Client: The target is a nuclease from Microbacterium: MSRTISSTVHPIQRCMASANPAAWWDGLVSRVDGAEVSIVLLNGETVLVRVVGPTVDIAAGEPVGYHPVAELLSASAILTTARVA

The starting minibinder is: NIPYNTPDYLGFIFEYDDEGFVIVRAVDGEPVRANPMELLRLLGVSPREFLEFFEEAEQLDSPNKFIVPIPREIGERLIPVIEELKRRAAAAQ

Folding the sequences together gives this model.
């Protein structure tokens, strides 16, 4: 866990994700359109999330995790805040 | 600087630990260590609403410790929730 100048991820978000590790949705990025990231989950469902704050360098086909309760997107070992669009 | 007690909100101190628990207390009260998901369920707020309170939080003397201004009506509900969580923790021993 790192403290950053960005206000995009609060320590309480990490705490909530740690308290509920089963809530992570695993998937692959299907499309990136600015701050909007489309994810195809392992169960075949698609979710659209919007990154809040600085742009994350995410590419289509990249593995990602999304924690809907803590509002965290995990990509390339980086956590950022993202909300269901 | 966040006032502890105003007509609009009450201040609570939250601390994050390494195991995914929160340690929460009123400014002048005793803490409880609790699962944040159970806290939210008992308090009756959504995770989004809860996270919004932290937007105005002020970091205290460590990177994982914050004073959080919670809207008064919700904060008044949080006081008995903290007491209920203390009762549950005692019963589990």
């Amino acid at each position: 866990m790192s403290r950053t100048i960005s206000s995009t991820v609060h320590p309480i978000q990490r705490c909530m994700a740690s308290a509920n590790p089963a809530a992570w949705w695993d998937g692959l990025v299907s499309r990136v359109d600015g701050a909007e990231v489309s994810i195809v989950l392992l169960n075949g469902e698609t979710v659209l999330v919007r990154v809040v704050g600085p742009t994350v360098d995410i590419a289509a086909g990249e593995p990602v995790g999304y924690h809907p309760v803590a509002e965290l997107l995990s990509a390339s070992a980086i956590l950022t805040t993202a909300r269901v669009a | 600087n966040i006032p502890y007690n105003t007509p609009d909100y009450l201040g609570f101190i939250f601390e994050y630990d390494d195991e995914g628990f929160v340690i929460v207390r009123a400014v002048d009260g005793e803490p409880v260590r609790a699962n944040p998901m159970e806290l939210l369920r008992l308090l009756g707020v959504s995770p989004r609403e809860f996270l919004e309170f932290f937007e105005e939080a002020e970091q205290l003397d460590s990177p994982n410790k914050f004073i959080v201004p919670i809207p008064r009506e919700i904060g008044e509900r949080l006081i008995p929730v903290i007491e209920e969580l203390k009762r549950r923790a005692a019963a589990a021993q």

Consultant: Every structure and outcome here comes from computation, not from measurement.

Client: Can I order F50Y without worrying about losing binding?

Consultant: No, predicted binding drops sharply. Binder F50 rests against I12 and M16 on a target helix, and with tyrosine the binder has no reliable placement. The added hydroxyl may be costly to bury against these nonpolar side chains. The start remains the working design.

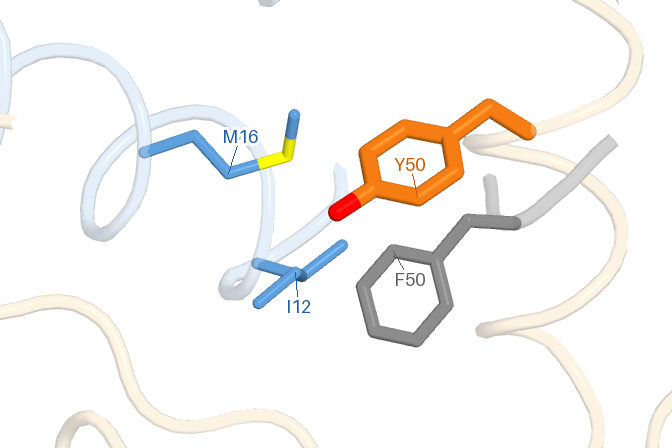
F50Y beside target I12 and M16, with the old side chain gray, the new one orange and target residues blue. In every panel, a dashed line is a polar contact in that particular model; the description keeps to bonds found in a majority of the models.

Client: True or false: N35D+R48M would boost affinity.

Consultant: False; computed affinity falls steeply, and no convincing complex emerges. Binder N35 only grazes target A19, while R48 forms a salt bridge with target E71. Losing that bridge could matter, but the two mutations are not separated. Neither is kept.

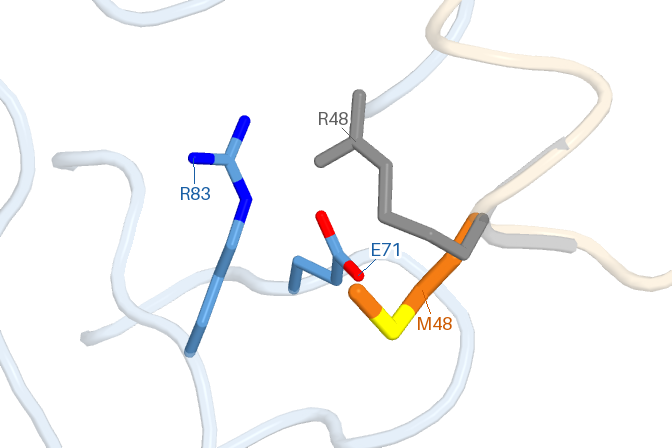
R48M laid onto the earlier design's pose, with target E71 and R83.

Client: Would G20Y+F50Y hurt how this binder sticks?

Consultant: Yes, it's predicted to hurt badly, leaving the binder's position uncertain. Binder G20 skims target C15, S18 and A19, where a ring might not fit. However, F50Y alone is already very damaging, so this discarded mutant says little about G20Y.

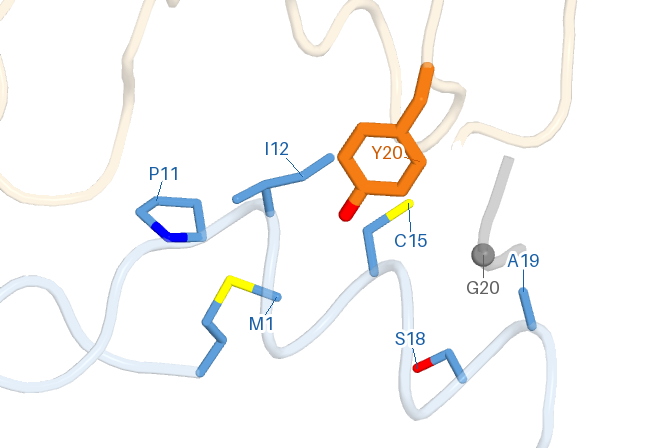
G20Y laid onto the earlier design's pose, near target C15, S18 and A19.

Client: Real talk, is Y16A bad news for binding?

Consultant: No, good news: predicted binding rises greatly. On the binder's first strand, alanine keeps the contact tyrosine makes with target C15, and binder E55 gains a salt bridge to target R83. Removing the bulky ring may let the surfaces settle together better. Y16A enters the working design.

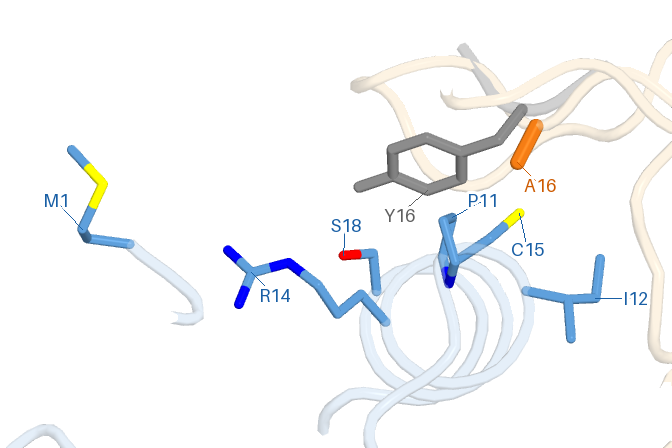
Y16A with target P11, I12, R14, C15 and S18.

Client: Classify P47I+R48N as affinity-enhancing, affinity-reducing or neutral.

Consultant: Strongly affinity-reducing in the prediction, with no dependable bound arrangement. In the binder's second helix, P47 sits against target V69 and R48 pairs with target E71. Disturbing either contact could be responsible, and both mutations are dropped.

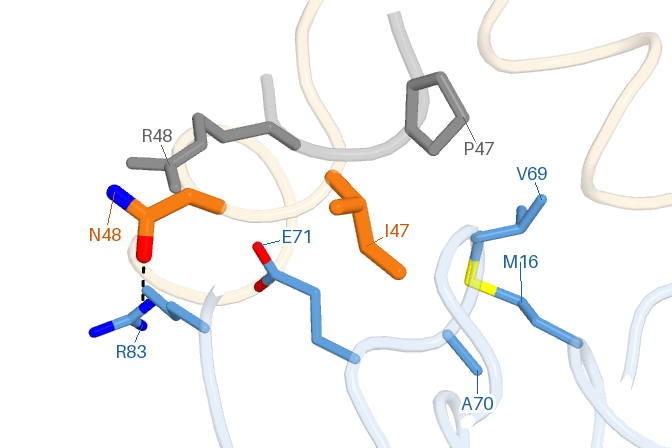
P47I+R48N with target V69, A70, E71 and R83.

Client: Does F54Q leave binding unchanged?

Consultant: No, modelled binding goes down, so F54 stays. Glutamine still reaches target H10 and I12, while target C15 trades its contact with binder A16 for one with P36. A polar amide probably covers H10 and I12 less well than an aromatic ring.

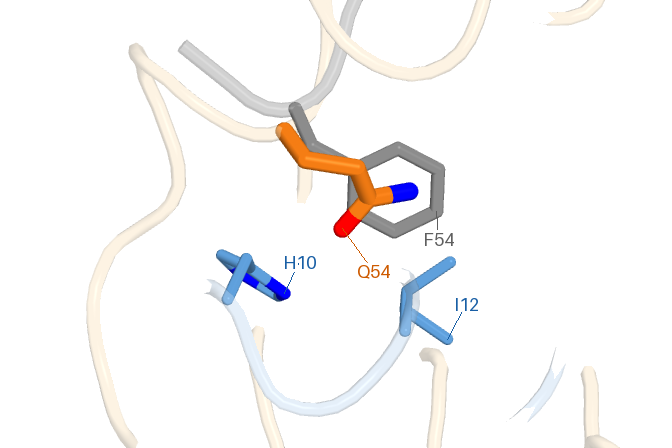
F54Q beside target H10 and I12.

Client: Can I order E30K without losing binding?

Consultant: Yes, binding is expected to hold steady. This binder loop position has no lasting contact with the target under either charge, which likely explains the indifference. The working design keeps E30.

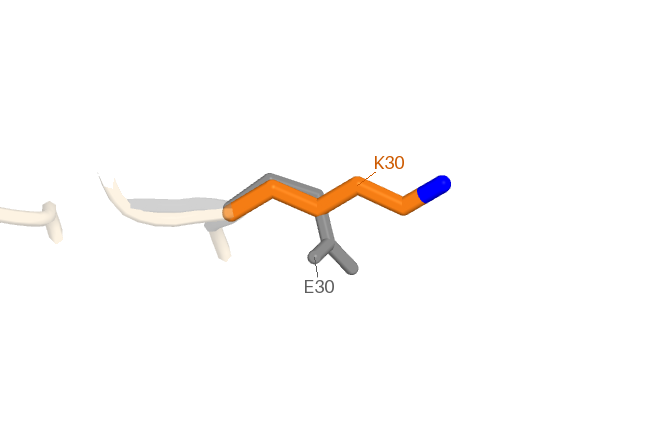
E30K, with no target residue close enough to draw.

Client: True or false: P36R+F54M would raise affinity.

Consultant: False; predicted affinity goes far down, and the binder cannot be placed with confidence. P36, in its first helix, lies against target M16 and A19, a nonpolar patch that may reject a long, charged arginine. F54M also removes the ring beside target H10 and I12, so the blame is unresolved. Neither carries forward.

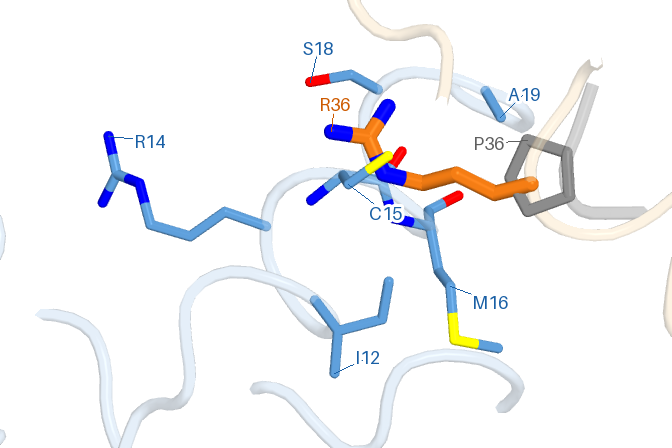
P36R laid onto the earlier design's pose, near target C15, M16 and A19.

Client: Would V22Y+P63I weaken the binder's grip?

Consultant: Yes, it's predicted to weaken severely, with no credible docking left. Binder V22, on a strand, brushes target I12 and C15, and P63, in a loop, brushes target P11. Tyrosine may crowd the target helix, or losing proline may loosen the loop. The pair is set aside.

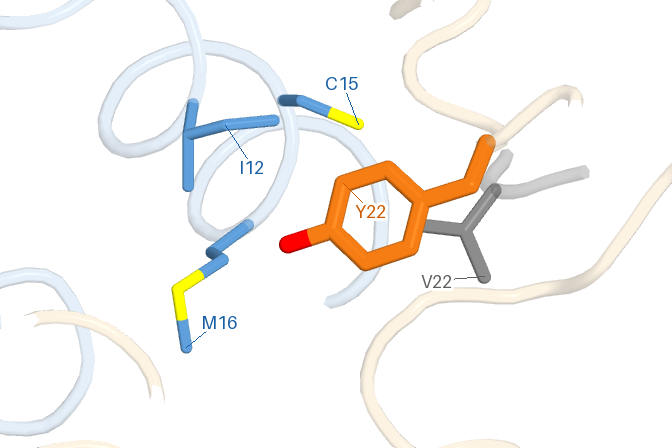
V22Y with target I12, C15 and M16.

Client: Is L40I+R48H bad news for binding?

Consultant: No, good news: computed binding rises. Binder I40 settles against target M16, which leucine hardly reaches. H48 replaces the salt bridge to target E71 with a hydrogen bond and still touches target R83; being mostly neutral, it may ease the repulsion arginine faces there. Binder P36 also gains contact with target C15, and M37 with target M16. Both mutations join the working design, their separate shares unknown.

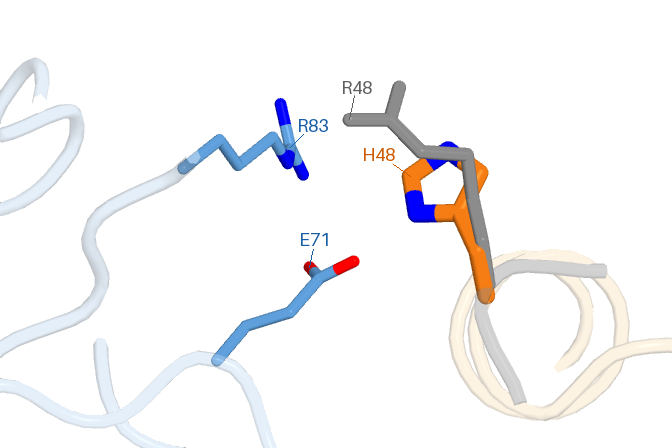
R48H with target E71 and R83.

Client: How would you classify P36V: enhancing, reducing or neutral?

Consultant: Affinity-enhancing, by prediction. Valine keeps contact with target C15 and M16 but gives up A19. Elsewhere, binder A16 reaches target I12, and binder D18 gains a salt bridge to target R14 and a backbone hydrogen bond to target S18. A small branched side chain may seat the binder better along this helix. P36V is carried forward.

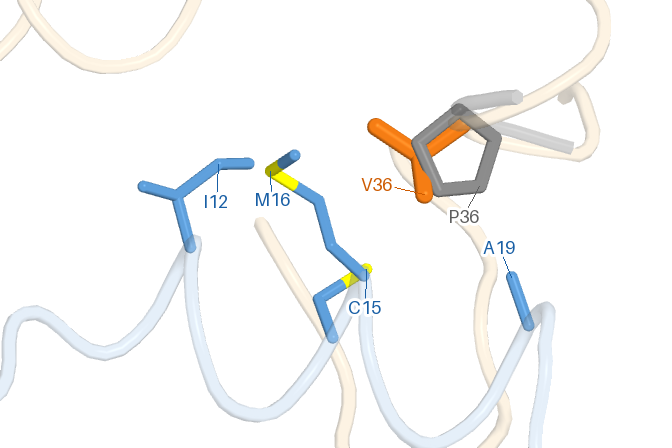
P36V with target I12, C15, M16 and A19.

Client: Does N35V+L51W leave binding unchanged?

Consultant: No, predicted binding falls a long way, so neither stays. Binder position 35 only grazes target A19 either way. W51 retains leucine's contacts with target Q13, M16, A70 and E71, adding I12 and a hydrogen bond to the V69 backbone. But binder A16, D18 and F50 lose their links to target I12, R14 and M16, respectively. The large ring may displace its neighbors, though N35V could contribute too.

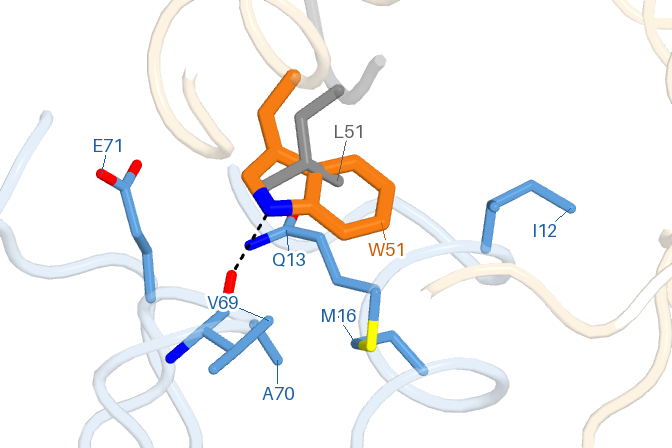
L51W among target I12, Q13, M16, V69, A70 and E71.

Client: Can I order M37T without risking binding?

Consultant: Yes, modelled binding stays about level. Binder M37 lies against target M16, A19 and V69, whereas threonine merely skims A19 and N20. The contacts don't explain why that loss costs so little. M37 is retained.

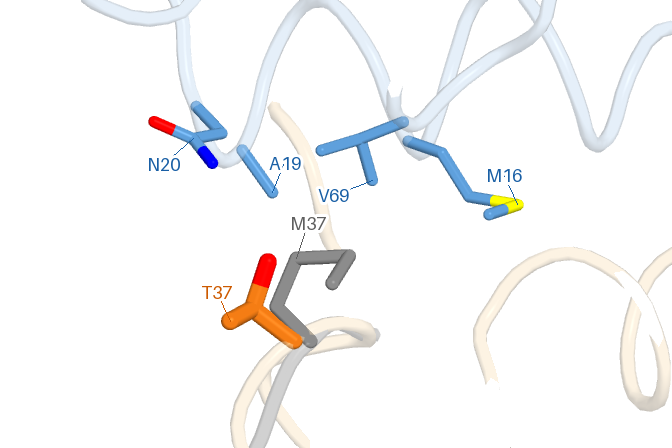
M37T with target M16, A19, N20 and V69.

Client: True or false: F50W would boost affinity.

Consultant: False; predicted affinity hardly moves, and F50 stays. Tryptophan still covers target I12 and M16, although binder A16 loses target I12 and L51 loses target Q13. Since a larger ring fits, tyrosine's trouble may be its hydroxyl rather than its size, though that mutant has a different surrounding sequence.

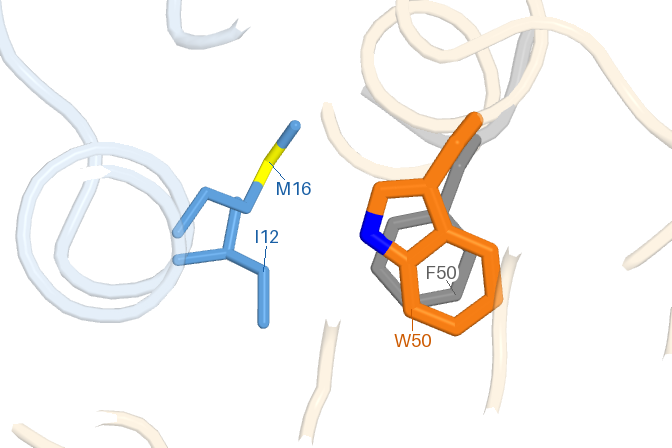
F50W beside target I12 and M16.

Client: Would T6S hurt how the binder sticks?

Consultant: No, no real effect is predicted. Neither threonine nor serine in this binder loop engages the target consistently. The working design is unchanged.

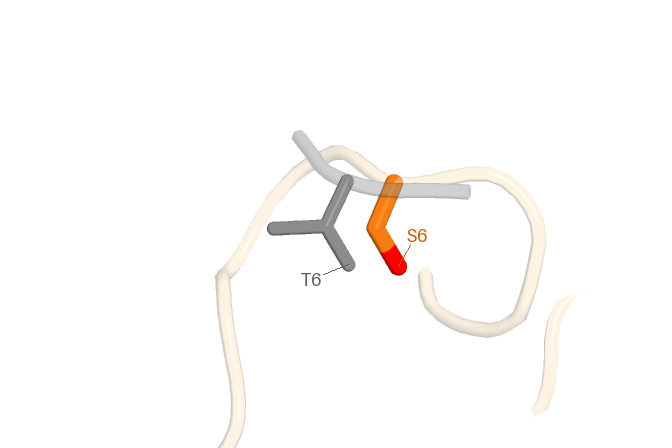
T6S, with no target residue near enough to show.

Client: Real talk, is E19H bad news?

Consultant: No, it's neutral news for predicted binding. Both side chains in this binder loop only brush target S18, so the charge seems to matter little. E19 remains.

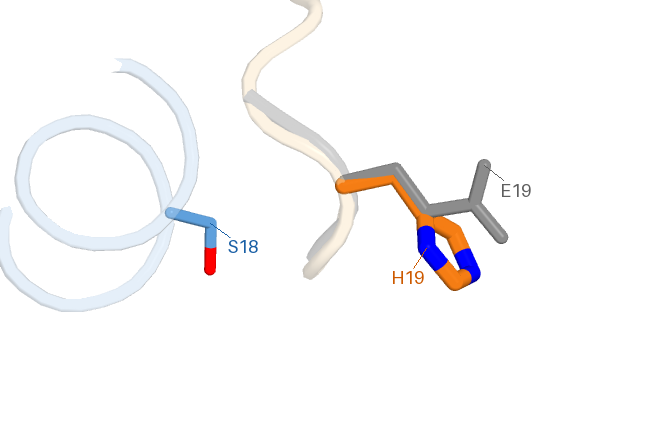
E19H beside target S18.

Client: Which design ranks best overall?

Consultant: The one carrying Y16A+P36V+L40I+R48H, predicted to bind far better than the start through a confidently modelled interface: NIPYNTPDYLGFIFEADDEGFVIVRAVDGEPVRANVMELIRLLGVSPHEFLEFFEEAEQLDSPNKFIVPIPREIGERLIPVIEELKRRAAAAQ

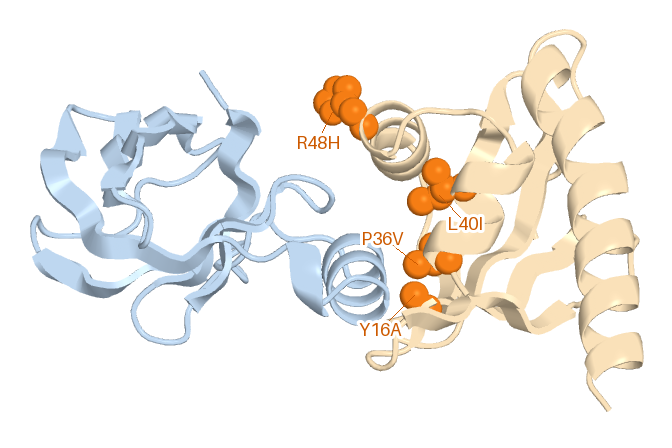
The whole final complex, with the target pale blue, the binder pale orange and side chains that differ from the start as orange spheres.

Client: So what does this target want from a binder?

Consultant: The predictions favor closely fitted, nonpolar cover for target I12, C15 and M16. On the binder, that means a small alanine at 16, valine at 36, and phenylalanine or tryptophan at 50, supported by I40 and L51. Binder F54 and F66 extend the aromatic cover to target H10, and P47 meets target V69. Among polar contacts, binder D18 pairs with target R14, and H48, favored together with I40, sits against target E71 and R83. Binder positions 6, 19, 30 and 37 tolerate the substitutions tried.

The predictions argue against tyrosine at binder positions 16 or 50 and glutamine at 54. More tentatively, because the evidence comes from paired mutations, they disfavor arginine at 36, methionine or asparagine at 48, and large rings at 22 or 51.